A nanobody against holo-[acyl-carrier-protein] synthase

An arginine on a helix of the target, offering both a long stem to pack against and a charged head for hydrogen bonds, is the most distinctive residue of this site. The target is holo-[acyl-carrier-protein] synthase from Eubacteriales, and the binder is a nanobody, numbered sequentially along its chain. Nothing here is measured in a lab: every structure and every effect on binding is computed.

Target sequence: MIRGIGIDLLETERIRAALERPGFREKYYTAAELALSPRQLANNFAVKEAVAKAFGFGFRYFGPVEIEVLRDAAGKPYVRLHGRAGKMALRLRIKKVHVSLSDTERHIMAAAVMER

Starting nanobody: QVQLVESGGGLVQAGGSLRLSCAASGFTFNILPYWWYRQAPGKEREWVAAINVGTGSTWYADSVKGRFTISRDNAKNTVYLQMNSLKPEDTAVYYCNVVRKRSYRYASSYWGQGTQVTVSA

Folding the sequences together gives this model.
């Protein structure tokens, strides 16, 4: 049963510019995420936004750092929810959060599907 | 107490080279990502290069790709920035930075005092 769907489309340059500012990495990424490349960090931001849209609340009750985006052995993105984002997923009886992303030199697109 | 000390800056003619160092002290952790930033007069601080000192992976801003090389010496707790083919646009104070996460939410950001690089035409 699908509980929510989120899509985010971002200009790559906008996120690259944000990553160049001090303070952005500290606020939005977990320690495990900070080990990733700057391109992966930009892609992760789009995934975080797509997941927030799938919840339907944006970042009203939790921040982007609570939506951790990692890669499995095959390179596939997956999500771990922390803090209040994790508690919200339990409250909504969400069993799985599926994510996908695609990017070009100019754009990043992310999708999130929440399944009960 | 965590400290970062940049060194190796100076005055150089366009086309020249400099090697910057960032020496870390006050902790024994050597798997944190190190980032180089620079700030030109009248401009905001901007990212230049980064290294994951645990894996050795490196990343560069487009403006410096092919000219700058970031590297590490984990035994000395030091990160280097080799700057070749310098341009007047590279004139800035260069800072190294480490972010230490105490939890998934809370971070401490550590900056050095910076080292001046001046590239004359």
């Amino acid at each position: 049963m699908i509980r929510g769907i989120g899509i985010d489309l971002l200009e790559t340059e906008r996120i690259r510019a944000a990553l160049e500012r001090p303070g952005f990495r500290e606020k939005y990424y977990t320690a495990a995420e900070l080990a990733l490349s700057p391109r992966q960090l930009a892609n992760n931001f789009a995934v975080k936004e797509a997941v927030a849209k799938a919840f339907g609340f944006g970042f009203r009750y939790f921040g982007p750092v609570e939506i951790e985006v990692l890669r499995d052995a095959a390179g596939k993105p997956y999500v771990r929810l922390h803090g209040r984002a994790g508690k919200m997923a339990l409250r909504l009886r969400i069993k799985k959060v599926h994510v996908s992303l695609s990017d070009t030199e100019r754009h990043i697109m992310a999708a999130a599907v929440m399944e009960r | 107490q965590v400290q970062l000390v940049e060194s190796g800056g100076g005055l150089v003619q366009a086309g020249g080279s400099l090697r910057l160092s960032c020496a870390a002290s006050g902790f024994t952790f050597n798997i944190l990502p190190y980032w180089w930033y620079r700030q030109a007069p009248g401009k905001e601080r901007e990212w230049v290069a980064a290294i994951n000192v645990g894996t050795g992976s490196t990343w560069y801003a487009d403006s410096v790709k092919g000219r700058f090389t970031i590297s590490r010496d984990n035994a000395k707790n030091t990160v280097y920035l080799q700057m070749n083919s310098l341009k007047p646009e590279d004139t800035a104070v260069y800072y190294c930075n480490v972010v230490r996460k105490r939890s998934y939410r809370y971070a401490s950001s550590y900056w050095g005092q910076g080292t001046q690089v001046t590239v004359s035409a």

At the start, binder Tyr37 and Asn97 hydrogen-bond to that arginine, Arg25. Binder Trp59 lies across target Leu36, Ser37 and Pro38, while CDR3 reaches from target Glu26 past Ala31 and Leu34 to Val65 and His82. Each step is built on and compared with the reference, the best design so far.

If V99I and S108E are made in CDR3, the nanobody is predicted to bind better. Val99 rests on target Glu26 and Leu34, and isoleucine, one carbon larger, also reaches target Arg25. Position 108 has no steady contact either way. Fuller packing is the likelier explanation, though neither swap is tested alone. Both enter the reference.

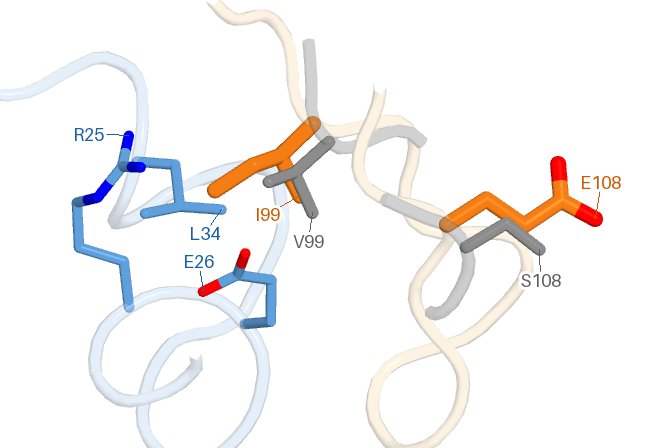
V99I and S108E with target Arg25, Glu26 and Leu34, showing old side chains in gray, new ones in orange and target residues in blue. These views use one predicted model apiece and draw its polar contacts as dashes; only those that persist from model to model count as bonds in the text.

What R105L does to predicted binding is weaken it. This CDR3 arginine grazes target Glu66, whereas leucine finds no steady partner. A loose attraction between opposite charges may be what is lost. The reference keeps Arg105.

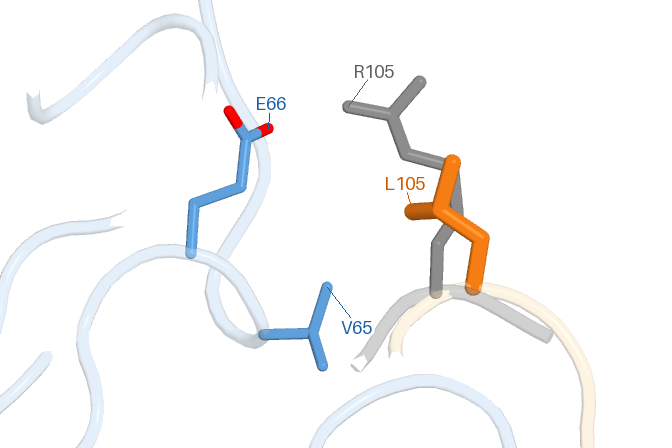
R105L with target Val65 and Glu66.

The computed verdict on P33R with R105M is reduced binding. In the reference, Pro33 of CDR1 sits against target Leu34 and Arg105 brushes target Glu66. The variant cannot be placed reliably, so there are no new contacts to read and no way to divide the blame. Neither swap is kept.

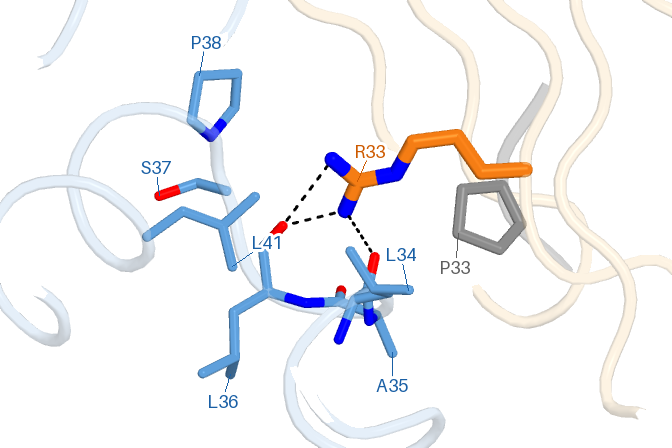
P33R with target Leu34, Ala35, Leu36, Ser37, Pro38 and Leu41.

The P33V variant is predicted to engage the target more strongly than the reference does. Proline leans on target Leu34, while valine meets the neighbouring Ala35. A compact branched side chain plausibly fits well against that alanine's methyl group. Val33 is carried forward.

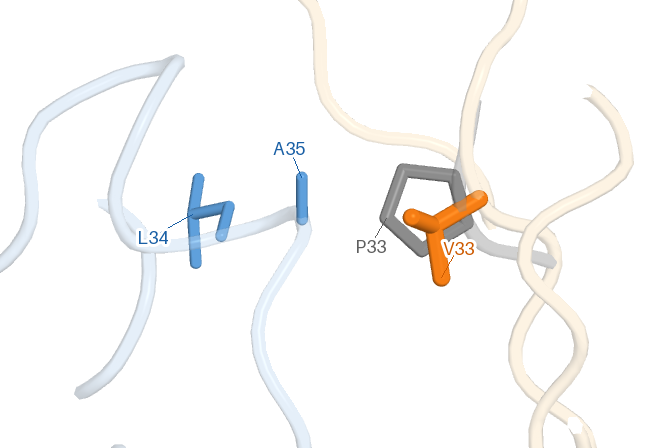
P33V with target Leu34 and Ala35.

If F29S and R105L are made together, predicted binding is far better. Position 29 in CDR1 has no steady contact before or after. Arg105, which in this reference lies near the like charge of target Arg84, gives way to a leucine that packs against target His82 and forms a backbone-to-backbone hydrogen bond with target Ala31. The nanobody shifts, bringing its Leu32, Trp47 and Tyr106 onto target Ala31, Glu20 and Val65, respectively. In exchange, Ile99 leaves target Arg25 and Glu26, and Lys101 loses its bond to the latter's backbone.

Relief of charge repulsion is a tempting explanation, but R105L alone scored as a setback earlier. Any benefit from it apparently depends on Val33, Ser29 or both. The pair joins the reference.

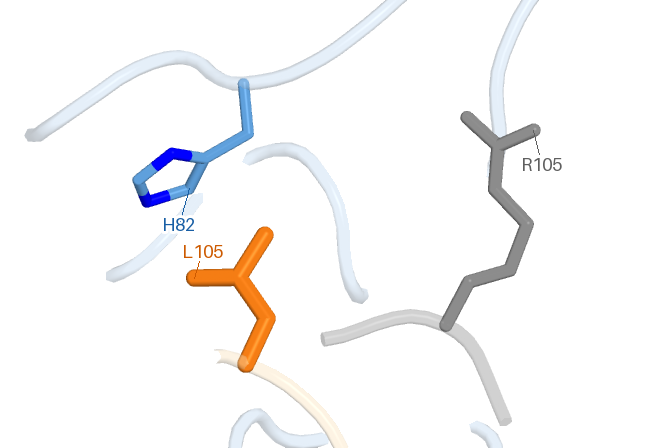
R105L with target His82, the old binder laid onto the new pose.

What N52T, I99L and Y106P do to modelled binding is weaken it greatly. They alter three working contacts: Asn52 of CDR2 bonds to the backbone of target Ala35, Ile99 rests on target Leu34, and Tyr106 on target Val65. No trustworthy pose emerges, so the damage cannot be assigned, and all three are dropped.

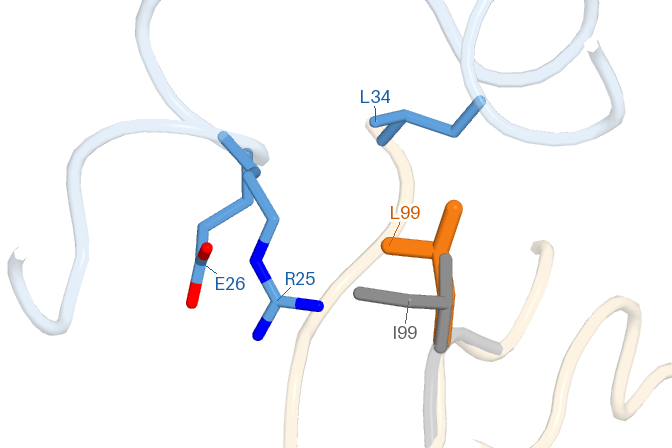
I99L with target Arg25, Glu26 and Leu34, the variant laid onto the earlier design's pose.

The verdict on V33I is reduced predicted binding. In the shifted pose Val33 only skims target Leu34 and Ala35, and isoleucine retains just the light touch on Leu34. The extra carbon buys no packing and may be awkward to accommodate. Valine stays.

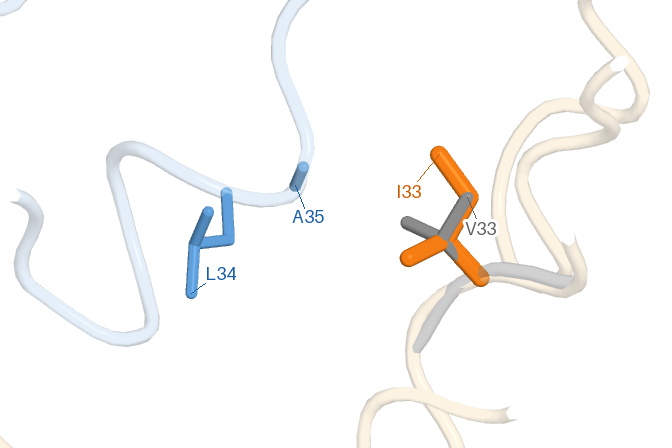
V33I with target Leu34 and Ala35.

The Y106E variant is expected to engage the target far less strongly than the reference. The tyrosine packs against target Val65, a nonpolar partner with little to offer a carboxylate, and glutamate makes no lasting contact. Binder Tyr104 picks up target Glu68 and His82, but the hydrogen bonds from Leu105 to target Ala31 and from Tyr37 to the backbone of target Leu19 disappear. The swap is discarded.

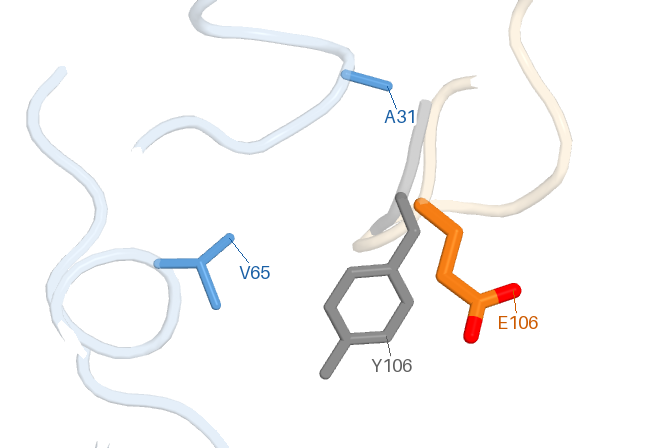
Y106E with target Ala31 and Val65.

If L32N is made in CDR1, the nanobody is predicted to bind far worse. Leucine covers target Ala31, whereas asparagine, similar in size but polar, holds on to nothing. The pose moves, and although Ile99 regains target Arg25 and Glu26, Trp35 leaves target Pro38 and Leu105 loses its backbone bond. Leu32 seems to help seat the whole binder, and it is retained.

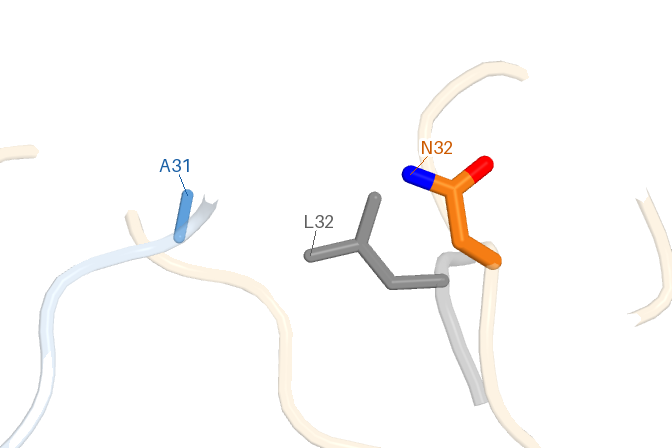
L32N with target Ala31.

What Y106M and S109N do to predicted binding is weaken it sharply. Asparagine at 109 preserves serine's hydrogen bond and packing with target Glu26. Methionine at 106, however, lets go of target Val65, and the backbone bond of binder Leu105 goes too. That points to position 106, where a flexible chain may be no substitute for a ring, though the swaps are not separated. Both are left behind.

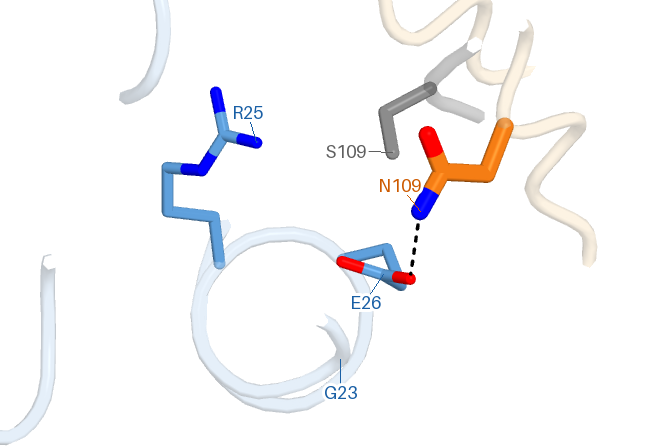
S109N with target Gly23, Arg25 and Glu26.

The computed verdict on K101S is greatly reduced binding. This CDR3 lysine lies against target Ala31, which serine hardly reaches. Since alanine carries no charge, lysine's long hydrocarbon stem is probably the useful part. Lys101 remains.

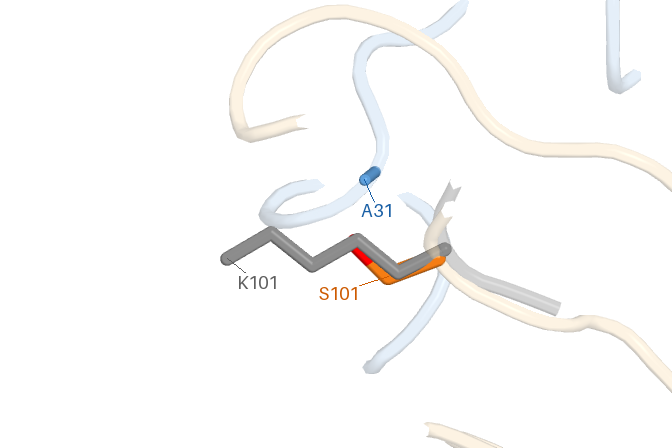
K101S with target Ala31.

The variant with I99H, S103L and L105V is predicted to engage the target far less strongly than the reference. Beforehand, Ile99 meets target Leu34, Ser103 grazes target Ala31, and Leu105 holds target Ala31 and His82. Afterwards the placement is too uncertain to say which contact fails. The reference is unchanged.

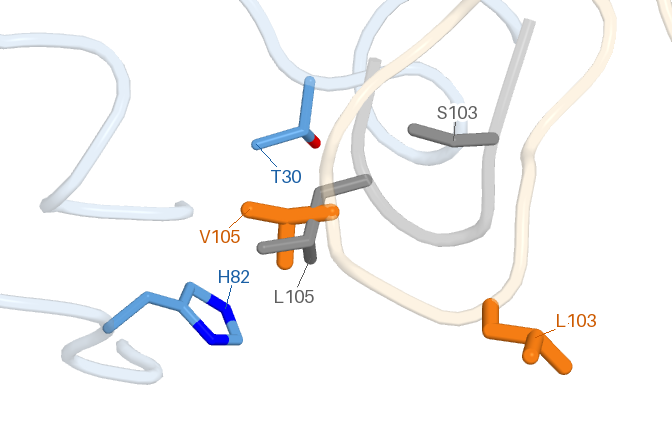
L105V and S103L with target Thr30 and His82.

If Y106P is made alone, modelled binding is far worse. Tyrosine's packing against target Val65 dwindles to faint touches on that residue and target Glu26, while Lys101 comes off target Ala31 and Trp35 off target Pro38. Proline lacks the reach of an aromatic side chain and may also bend the loop. Tyrosine is kept.

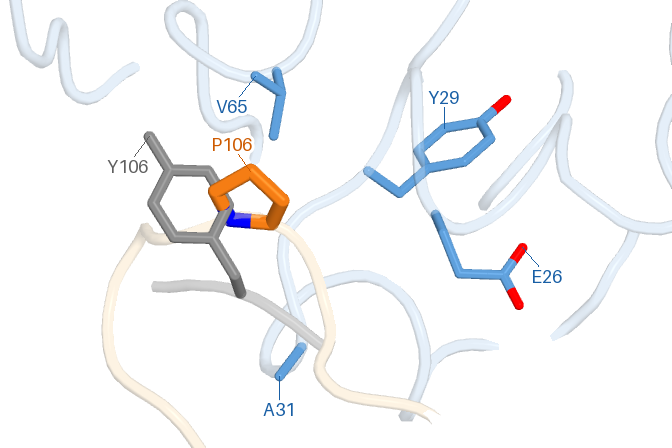
Y106P with target Glu26, Tyr29, Ala31 and Val65.

What Y104K and E108T do to predicted binding is leave it about as it is. Tyr104 only brushes target Ala31 and Arg80, and lysine has no steady contact. Position 108 skims target Glu26 either way. Both positions look peripheral, although Lys101 loses its packing on target Ala31 at no evident cost, so that contact alone may not explain K101S. The reference stands.

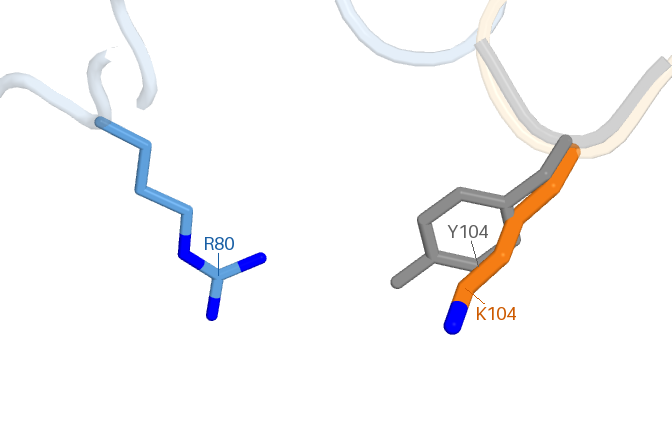
Y104K with target Arg80.

The verdict on V33L is a large drop in predicted binding. Leucine packs against target Leu34, where valine only skims it and Ala35, and Trp35 gains target Arg25. These contacts do not explain the loss. Taken with V33I, it suggests that position 33 has little room for anything larger than valine, which stays.

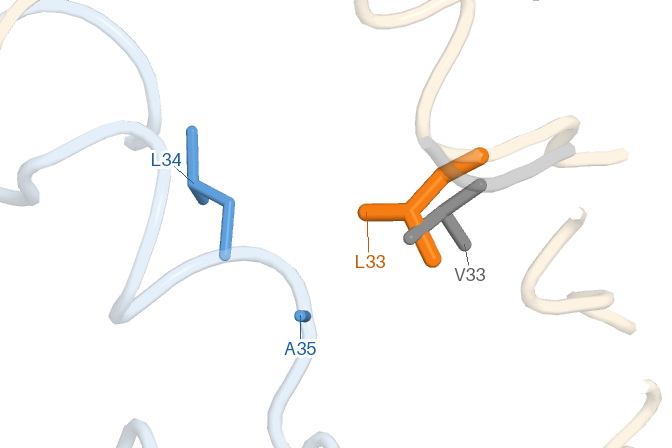
V33L with target Leu34 and Ala35.

The L32V variant is expected to engage the target less strongly than the reference. Leucine's packing on target Ala31 becomes a light touch on Ala31 and Ala35, and binder Leu105 loses its backbone bond, despite some new packing elsewhere. The penalty is milder than with asparagine, suggesting that both greasiness and reach count. Leu32 is kept.

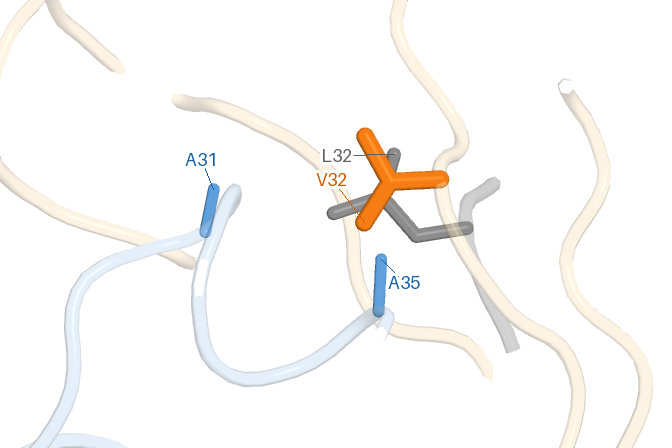
L32V with target Ala31 and Ala35.

If W35Y, R100K and S109I are made, the nanobody is predicted to bind better. Tyrosine at 35 in CDR1 preserves tryptophan's contact with target Pro38, and position 100 has no steady partner either way. Isoleucine at 109 trades serine's hydrogen bond to target Glu26 for packing against both Arg25 and Glu26, presumably along their stems. Val33 settles on target Ala35, and binder Glu46 is no longer near the like charge of target Glu20, though Trp47 also leaves Glu20 and Tyr37 loses its bond to target Leu19. No single swap can be credited, and all three enter the reference.

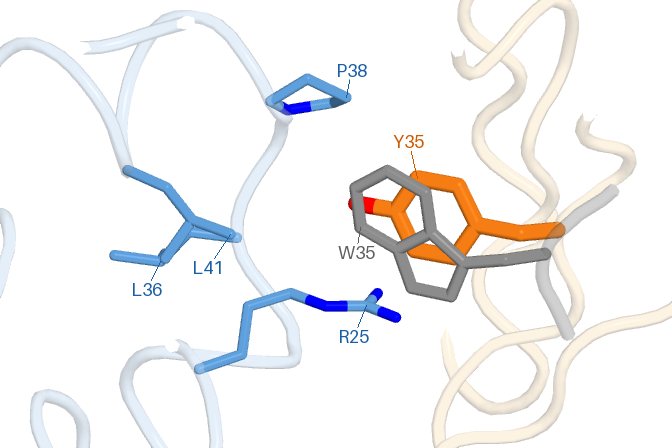
W35Y with target Arg25, Leu36, Pro38 and Leu41.

What W59F does to computed binding is weaken it greatly. The CDR2 tryptophan spans target Leu36, Ser37 and Pro38, and phenylalanine keeps steady contact with none of them. New bonds from Tyr35 to the backbone of target Leu34 and Leu36 do not compensate. This stretch seems to need the broader indole, so Trp59 stays.

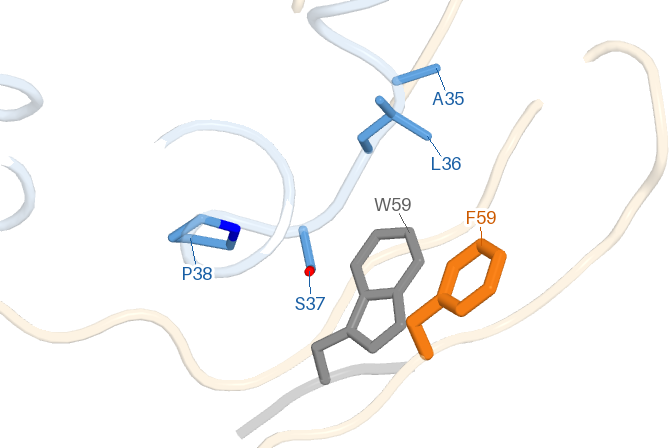
W59F with target Ala35, Leu36, Ser37 and Pro38.

The verdict on Y104P with L105I is much reduced predicted binding. Proline gives up tyrosine's faint touch on target Arg80. Isoleucine keeps leucine's contacts with target Ala31 and His82 and adds Thr30, so the contacts offer little explanation. Proline next to a beta-branched residue might strain CDR3, but neither swap is isolated, and neither is adopted.

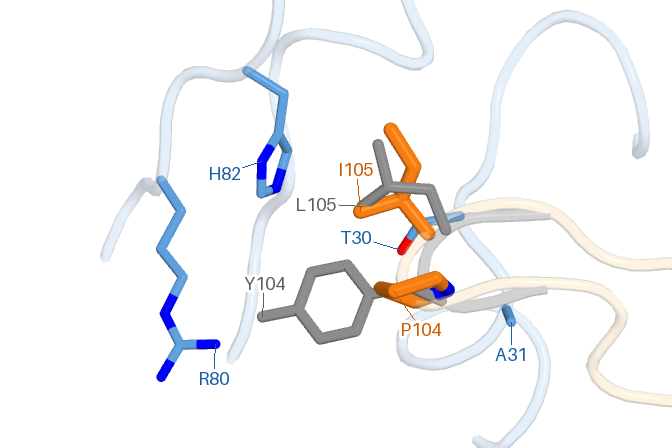
L105I and Y104P with target Thr30, Ala31, Arg80 and His82.

The best design overall carries F29S, P33V, W35Y, V99I, R100K, R105L, S108E and S109I. Its interface is modelled with confidence, and it is predicted to bind far better than the starting nanobody.

Final sequence: QVQLVESGGGLVQAGGSLRLSCAASGFTSNILVYYWYRQAPGKEREWVAAINVGTGSTWYADSVKGRFTISRDNAKNTVYLQMNSLKPEDTAVYYCNVIKKRSYLYAEIYWGQGTQVTVSA

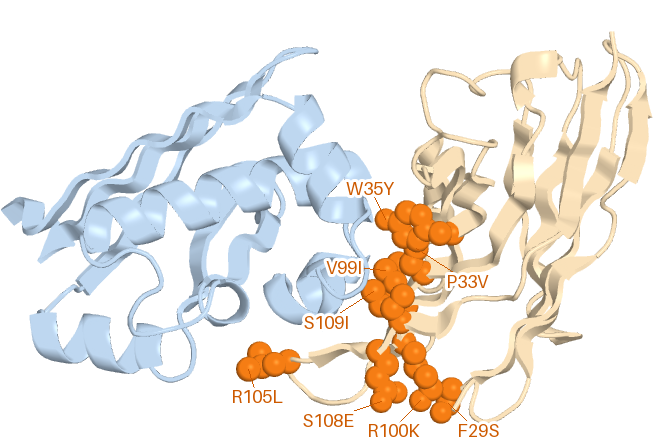
The whole final complex, with the target in pale blue, the binder in pale orange and side chains that differ from the start as orange spheres.

The predictions favor a binder that covers this target's small nonpolar side chains with closely sized partners. Around target Ala31, that means leucine at 32, a long side chain such as lysine at 101, and a backbone hydrogen bond from 105, where leucine also meets target His82 in designs carrying Ser29 and Val33. They favor valine at 33 against target Ala35, isoleucine at 99 against target Leu34, tyrosine at 106 against target Val65, and tryptophan at 59 with an aromatic at 35 around target Pro38. Target Arg25 takes packing from Ile109 and hydrogen bonds from Tyr37 and Asn97, while Asn52 bonds to the target backbone, though none of these is tested alone.

What the predictions disfavor is anything bigger than valine at 33, a shorter or polar residue at 32, a smaller side chain at 59 or 101, loss of the aromatic ring at 106, and probably proline in the middle of CDR3. Because one swap can fare differently as its neighbours and the pose change, these preferences are best applied together.